The target is the cysteine-rich CPCC domain-containing protein of Rhizobium fredii.

Target sequence: MTGKGVQYFNLAASAASRRVEKDGYFACPCCDSYSLTEAGEWEICNVCGWEDDPAQEAVSDLAGGANKVSLLLARENYRLSGCSDPQKLNQRPKLP

Starting nanobody, numbered sequentially along the chain: EVQLVESGGGLVQAGGSLRLSCVASGITISNHNMAWYRQPPGNERDWVATINIRGTFYADSVKGRFTVSRDNAKNTLYLQMNSLEPEDTATYYCWDFFNGIWGQGTLVTVSS

The predicted pose of the binder on its target:
Amino acid sequence: MTGKGVQYFNLAASAASRRVEKDGYFACPCCDSYSLTEAGEWEICNVCGWEDDPAQEAVSDLAGGANKVSLLLARENYRLSGCSDPQKLNQRPKLP
Amino acid sequence: EVQLVESGGGLVQAGGSLRLSCVASGITISNHNMAWYRQPPGNERDWVATINIRGTFYADSVKGRFTVSRDNAKNTLYLQMNSLEPEDTATYYCWDFFNGIWGQGTLVTVSS
């Protein structure tokens, strides 16, 4: 395992453990909606579409995790377009 | 079968209005992140508008002219398009982010 991989694993575990639960839900790191039932478990937010990758939460400029875009970019995309990655649909589905 | 079906497109003069519908079947779109995209002739598909449980969002080119809404009882997404311009000519598609599906599209042509 490269030192970089170990670094991300340790940061991810620490970040997930710090998240606050309210009424059985956790806030999505991208849109702050309490839409997740677990923290740091790659659950997809039903508000903005962010997949809760704990490494990308811990390292907010990390692209190429479970989400192609970093958390920082996803937050900006959400603010402007209502979703974490409006470009994601260029990969799905086939045009008619 | 799971599908989204767009309708309401047609030919309209500049300055006119159209209301597009997107009826979902085989899936429930209530509270989903849904969007309208459009593909102008000979061009790539562009984002137009999004609706989710937190609100509505619009591309700068359509702000103030277009309104996205939905009727959960009818499982239908709408796009009200006012003050249409020739640059709005495109095939319009609805998209469900969580199910990853498109409709077949509805053609809107705005003549000068």
């Amino acid at each position: 395992m490269t030192g970089k991989g170990v670094q991300y694993f340790n940061l991810a575990a620490s970040a997930a453990s710090r998240r606050v639960e309210k009424d059985g839900y956790f806030a999505c790191p991208c849109c702050d909606s309490y839409s997740l039932t677990e923290a740091g478990e790659w659950e997809i937010c039903n508000v903005c579409g962010w997949e809760d990758d704990p490494a990308q939460e811990a390292v907010s400029d990390l692209a190429g995790g479970a989400n192609k875009v970093s958390l920082l970019l996803a937050r900006e995309n959400y603010r402007l377009s209502g979703c974490s990655d409006p470009q994601k649909l260029n990969q799905r589905p086939k045009l008619p | 079968e799971v599908q989204l079906v767009e309708s309401g497109g047609g030919l309209v003069q500049a300055g006119g209005s159209l209301r597009l519908s997107c009826v979902a079947s085989g899936i429930t779109i209530s509270n989903h992140n849904m969007a309208w995209y459009r593909q102008p002739p000979g061009n790539e598909r562009d984002w137009v508008a999004t609706i989710n449980i937190r609100g509505t969002f619009y591309a700068d080119s359509v702000k103030g002219r277009f309104t996205v809404s939905r009727d959960n009882a009818k499982n239908t997404l709408y796009l009200q398009m006012n003050s249409l311009e020739p640059e709005d000519t495109a095939t319009y598609y609805c998209w469900d982010f969580f199910n990853g599906i498109w409709g077949q599209g509805t053609l809107v042509t705005v003549s000068s």

All structures and binding effects described here were computed, and none was measured.

With N33->G in CDR1, the binder's predicted hold on the target tightened. The asparagine had packed on target V47 and hydrogen-bonded to the backbone of target G82, whereas glycine made a backbone-to-backbone bond with target N46. The pose shifted, bringing binder H32, W47 and F97 against target N46, P86 and C48 respectively, at the cost of some packing by binder T50, R54 and W102. Removing the side chain probably let the two backbones approach. This mutant became the parent.

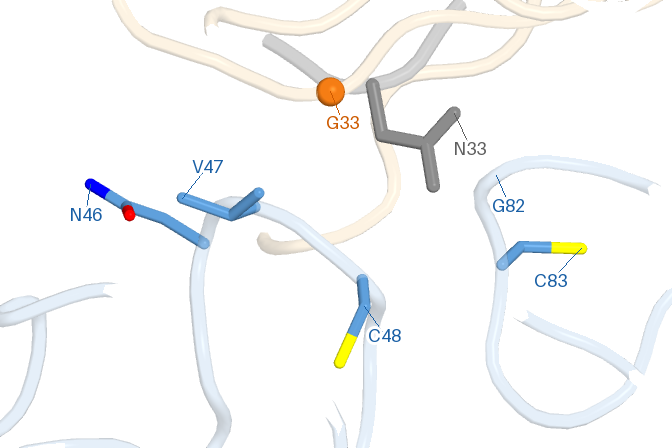
N33->G near target N46, V47 and G82, with the old side chain gray, the new one orange and target residues blue. In every panel, a dashed line is a polar contact in that particular model; the description keeps to bonds found in a majority of the models.

For I53->Y in CDR2, the predicted consequence was a loss of binding. Tyrosine kept the isoleucine's packing on target V47 and added packing and a hydrogen bond with target S33, while binder R45 and W102 reached target P93. These added contacts did not explain the decline, and isoleucine stayed.

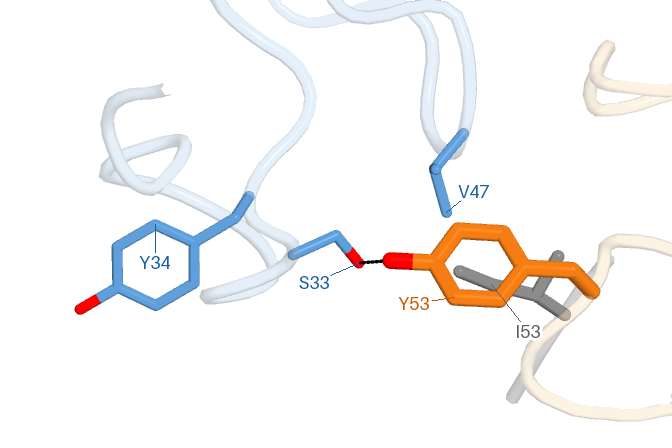
I53->Y beside target S33 and V47.

The CDR3 mutant F98->A was predicted to preserve affinity. Alanine still touched target N46 but lost the ring's contact with I44. Elsewhere, binder Y37 gained packing on target P86, and binder R54 bonded to the backbone of target D32. Either the ring contributed little or these gains offset its removal. The parent was kept.

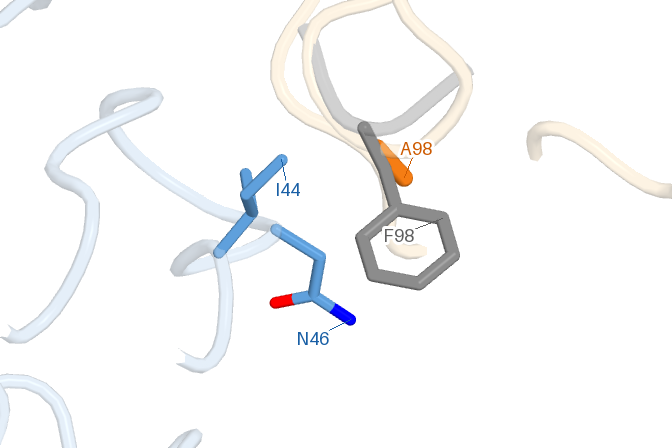
F98->A beside target I44 and N46.

F98->Y appeared to improve binding in the model. Tyrosine packed on target I44 and N46 just as phenylalanine had, and binder Y37 again settled on target P86. The hydroxyl may suit a partly exposed site, although it made no identified hydrogen bond. The substitution was carried forward.

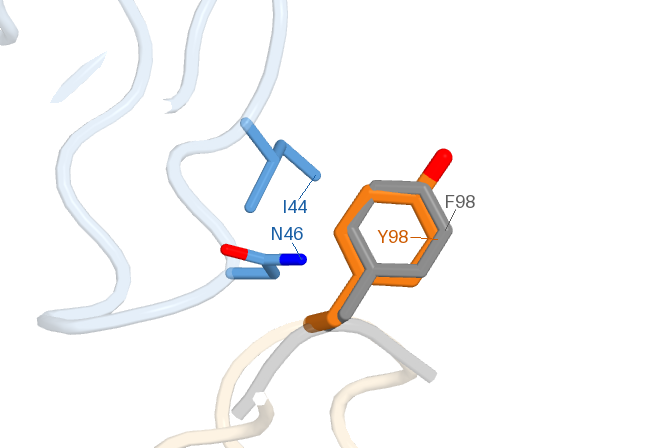
F98->Y beside target I44 and N46.

With N31->D/F57->N, the predicted hold loosened greatly. In CDR1, a glancing contact with target N46 became a backbone hydrogen bond. In CDR2, the phenylalanine had covered target S81 and G82, but asparagine reached only S81. Losing that broad surface was a plausible cause, though the new charge could not be excluded. Neither substitution was kept.

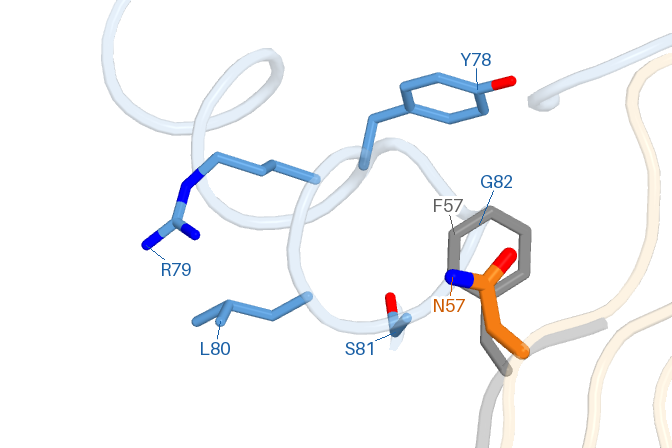
F57->N, one substitution of the pair, near target S81 and G82.

T50->V in CDR2 brought a predicted loss in complex formation. Valine, similar in shape to threonine, still packed on target G82 but had no hydroxyl to bond to the backbone of target S81. Binder Y37 also lost its packing on target P86, and binder R54 its bond to the backbone of target C31. The hydroxyl seemed to matter, and the parent stood.

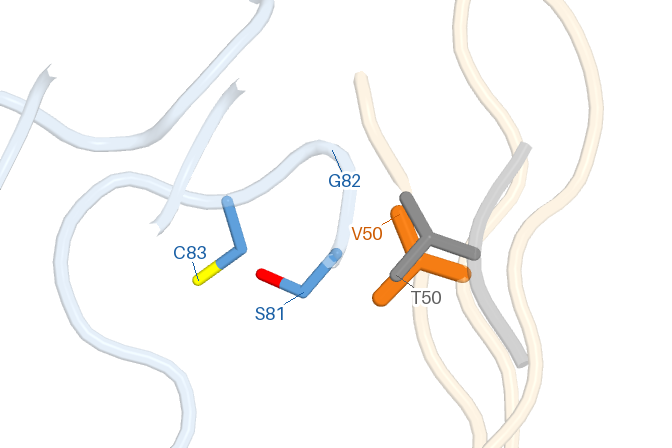
T50->V near target S81, G82 and C83.

Mutant T50->S was also predicted to lower affinity. Serine kept the bond to target S81 but, lacking the methyl group, no longer packed on G82. Together, the two mutants suggested that threonine was doing both jobs, so it was retained.

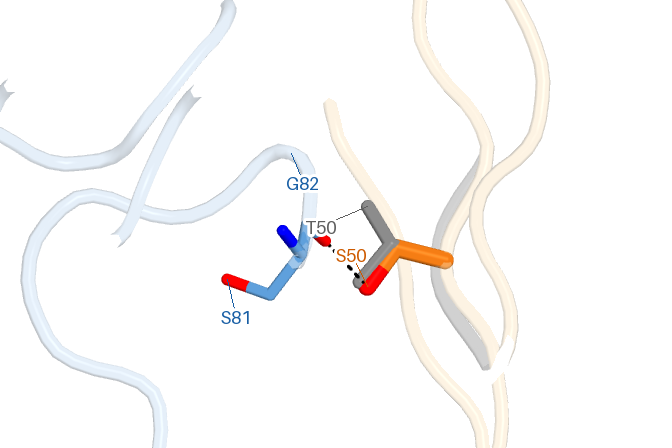
T50->S near target S81 and G82.

I53->V appeared to have no effect on modelled binding. Both side chains packed on target V47, so a small branched hydrophobic residue seemed sufficient here. The parent kept its isoleucine.

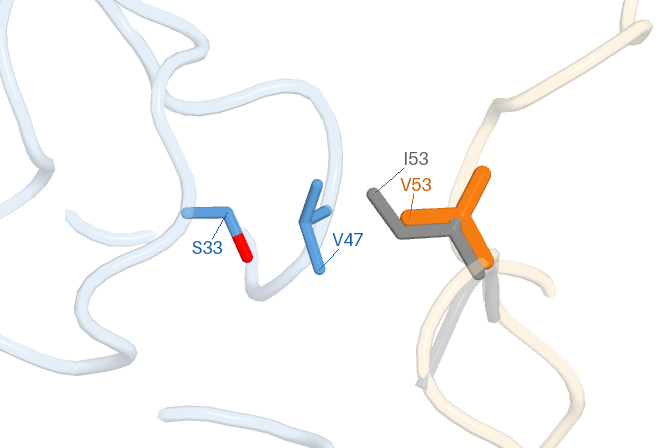
I53->V near target S33 and V47.

With F97->K in CDR3, the predicted hold weakened sharply. Phenylalanine had rested on target C48 and C83, and with lysine the binder found no reliable placement. Burying a charge against these cysteines was probably costly. The mutant was dropped.

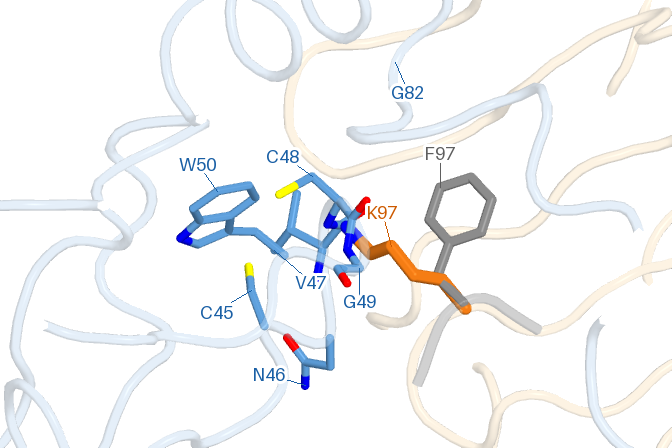
F97->K overlaid on the parent's pose, near target V47, C48 and G49.

The computed result of F97->H/G100->R, both in CDR3, was weaker binding. The binder adopted a different pose, in which histidine packed on target E43 instead of C48 and C83. Glycine had made no steady contact, but arginine packed on target W42 and A66, bonded to the A66 backbone and formed a salt bridge with E51. These gains apparently did not make up for leaving the cysteine patch, though the two effects could not be separated. The parent was unchanged.

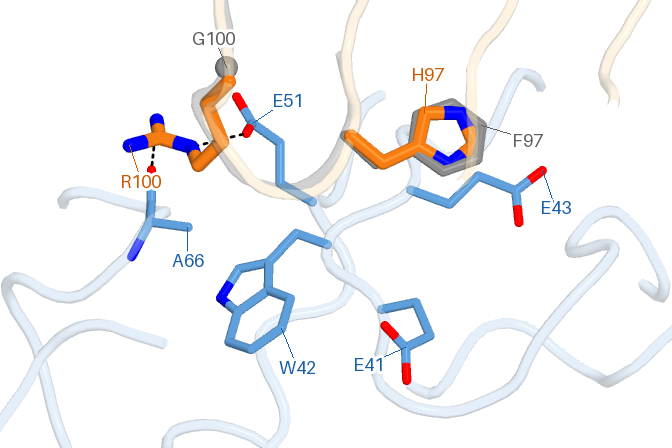
F97->H/G100->R near target W42, E43, E51 and A66, with the parent overlaid on the new pose.

Mutant F57->S was predicted to lower affinity severely. Like asparagine, serine touched target S81 but lost G82. Here the substitution stood alone, which supported the idea that a large ring was needed over this stretch. Glycine has no side chain, so it leaves an open surface for a ring to lie on. Phenylalanine stayed.

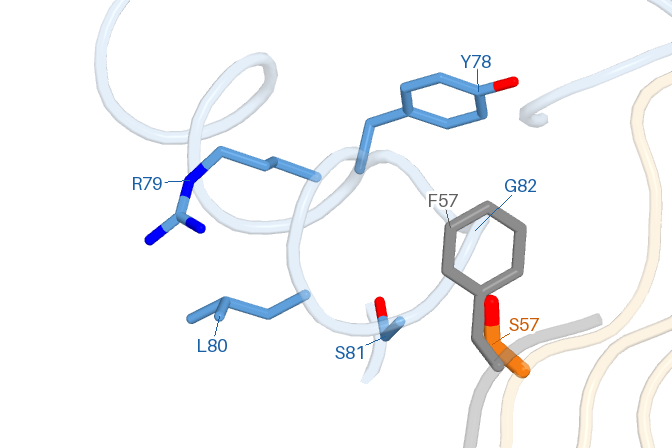
F57->S near target S81 and G82.

R54->Y/F57->M, both in CDR2, appeared to impair modelled binding greatly, leaving no dependable pose. The pair removed the arginine that had bonded to target S33 and the C31 backbone, along with the ring over target S81 and G82. Either loss could have been responsible, and both substitutions were discarded.

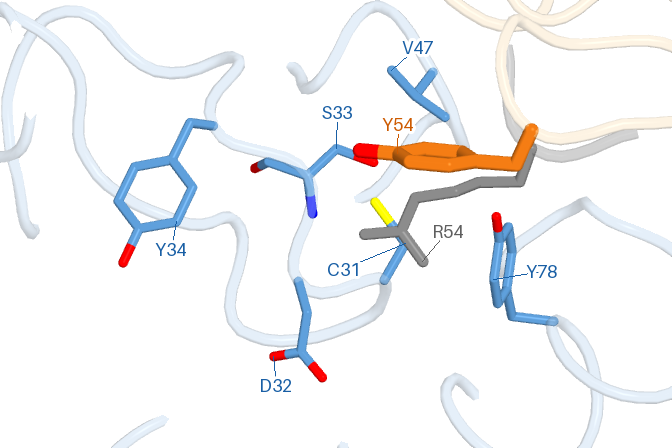
R54->Y, one substitution of the pair, overlaid on the parent's pose near target C31, D32 and S33.

With G33->L, the predicted hold became much looser. Leucine packed on target C48, but the backbone bond to target N46 was gone and the pose shifted. Binder Y37 and W47 lost their packing on target P86, binder F97 moved from target C48 to I44, and binder R54 came against target V47. As with the original asparagine, a side chain here seemed to hold the backbones apart. Glycine was retained.

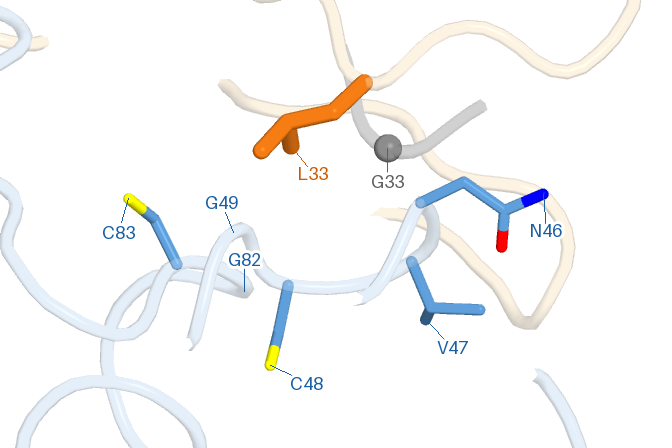
G33->L near target N46, V47 and C48.

N31->I carried a predicted cost in binding. The asparagine had only grazed target N46, while isoleucine made a backbone hydrogen bond to it, so the contacts did not account for the result. A hydrophobic side chain may have been poorly suited to this edge of the interface. It was not adopted.

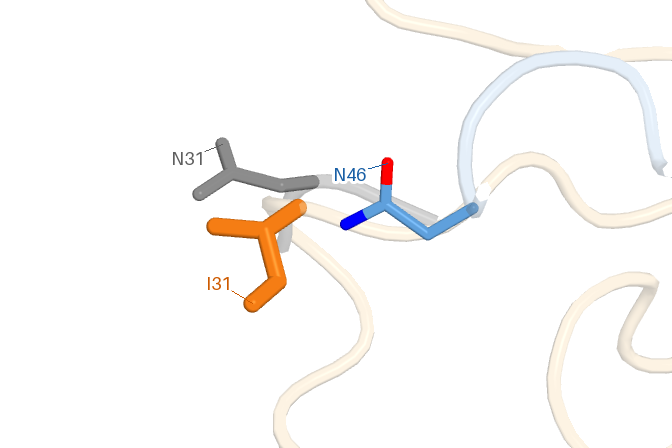
N31->I beside target N46.

The CDR2 mutant N52->F was predicted to reduce affinity drastically, and no convincing complex emerged. Asparagine had packed on target V47 and bonded to the backbone of target G82. A phenyl ring cannot make that bond and was probably too large for the space. The parent stood.

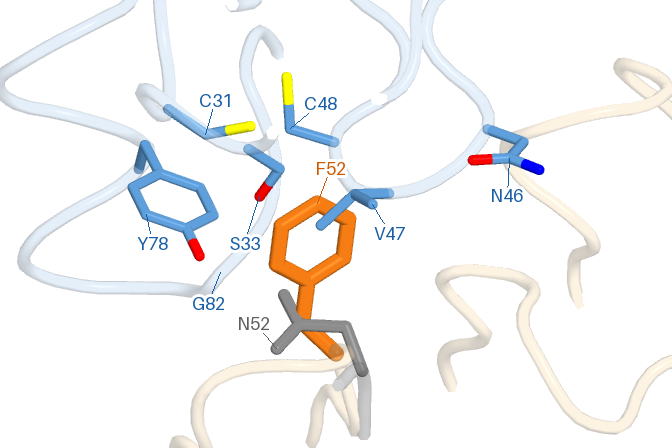
N52->F overlaid on the parent's pose, near target V47 and G82.

F97->L/G100->R appeared to improve binding in the model. Leucine kept the packing on target C48 and C83. Arginine, replacing a glycine with no steady partner, packed on target I44, bonded to the G49 backbone and formed a salt bridge with E51. Binder N31 also gained a backbone bond to target N46, and binder T50 packed on target C83. The earlier histidine mutant had the same arginine, which suggested that a nonpolar residue at 97 preserved the pose while arginine extended the interface. Both substitutions entered the parent.

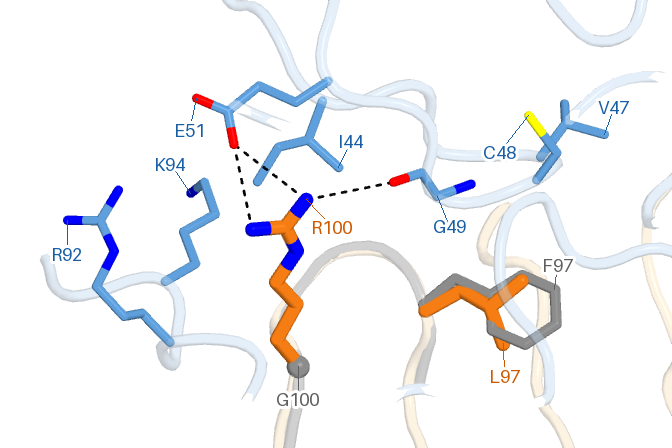
F97->L/G100->R near target I44, C48, G49 and E51.

With F57->Y, the predicted hold was essentially unchanged. The ring still covered target S81 and G82, and its hydroxyl added a hydrogen bond to target Y78. Ring packing seemed to be what counted, as the extra bond brought no clear benefit. The parent kept phenylalanine.

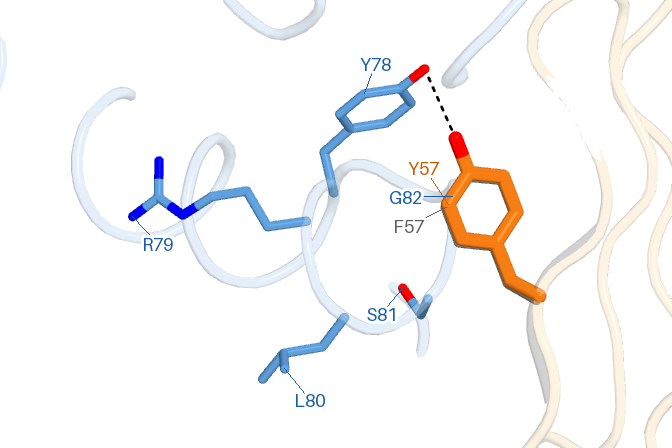
F57->Y near target Y78, S81 and G82.

For L97->F/Y98->H, the predicted consequence was a large loss. Phenylalanine packed on target G49 as well as C48 and C83. Tyrosine had by now been contacting target I44, N46 and K94, but histidine kept only N46. Binder N31 lost its bond to target N46, and binder T50 its packing on target C83. Since alanine at 98 had been tolerated in an earlier parent, lost packing there was not clearly the whole cause, and the larger residue at 97 may have contributed. Neither substitution was kept.

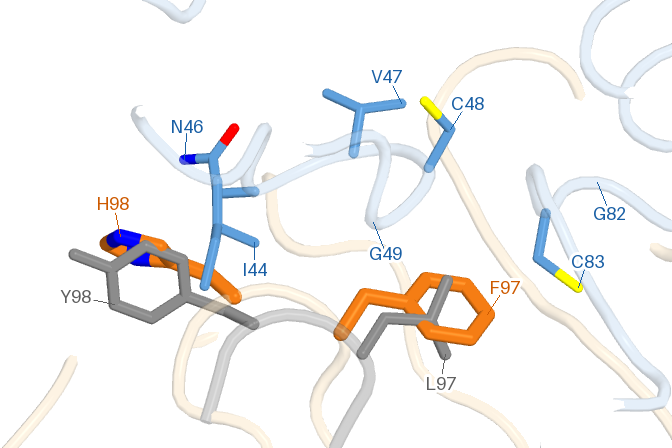
L97->F/Y98->H near target I44, N46, C48 and C83.

Mutant R100->M was predicted to lower affinity. Methionine only brushed target I44, K88 and R92, giving up the salt bridge with E51 and the bond to the G49 backbone. Binder N52 also lost its bond to target G82. This single substitution indicated that arginine's charged, hydrogen-bonding tip offered something that length alone could not, and arginine stayed.

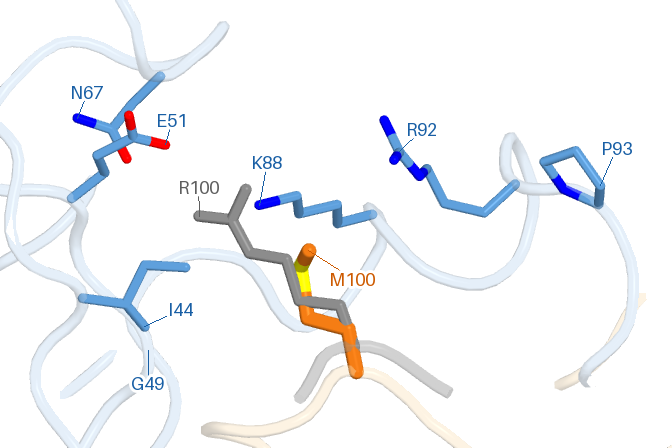
R100->M near target I44, G49 and E51.

The best design was therefore N33->G/F97->L/F98->Y/G100->R. It had a confidently modelled interface and was predicted to bind far better than the starting nanobody.

Final sequence: EVQLVESGGGLVQAGGSLRLSCVASGITISNHGMAWYRQPPGNERDWVATINIRGTFYADSVKGRFTVSRDNAKNTLYLQMNSLEPEDTATYYCWDLYNRIWGQGTLVTVSS

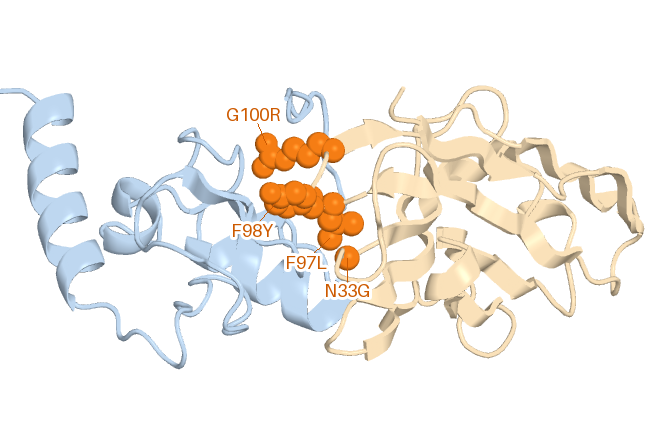
The final complex, with the target pale blue, the binder pale orange and the side chains that differ from the start as orange spheres.

Overall, the predictions favored a binder fitted closely to two stretches of the target, I44 to E51 and S81 to P86, with much of the hydrogen bonding directed at the target's backbone. In CDR1, they favored glycine at 33 for a close approach to target N46, and asparagine over isoleucine at 31. In CDR2, they favored threonine at 50 and asparagine at 52 to bond to the backbone around target S81 and G82, isoleucine or valine at 53 against target V47, and phenylalanine or tyrosine at 57 over target S81 and G82. Binder R54 bonded to target C31 and S33, and framework Y37 and W47 packed on target P86, but none of these was tested alone.

In CDR3, the preferred combination was a nonpolar residue at 97 on target C48 and C83, tyrosine at 98 along target I44 and N46, and arginine at 100 reaching target E51. The predictions argued against bulk at binder positions 33, 52 and 53, small polar residues at 57, charged or polar residues at 97, and removal of either the hydroxyl or the methyl group of binder T50. An extra hydrogen bond did not by itself improve predicted binding.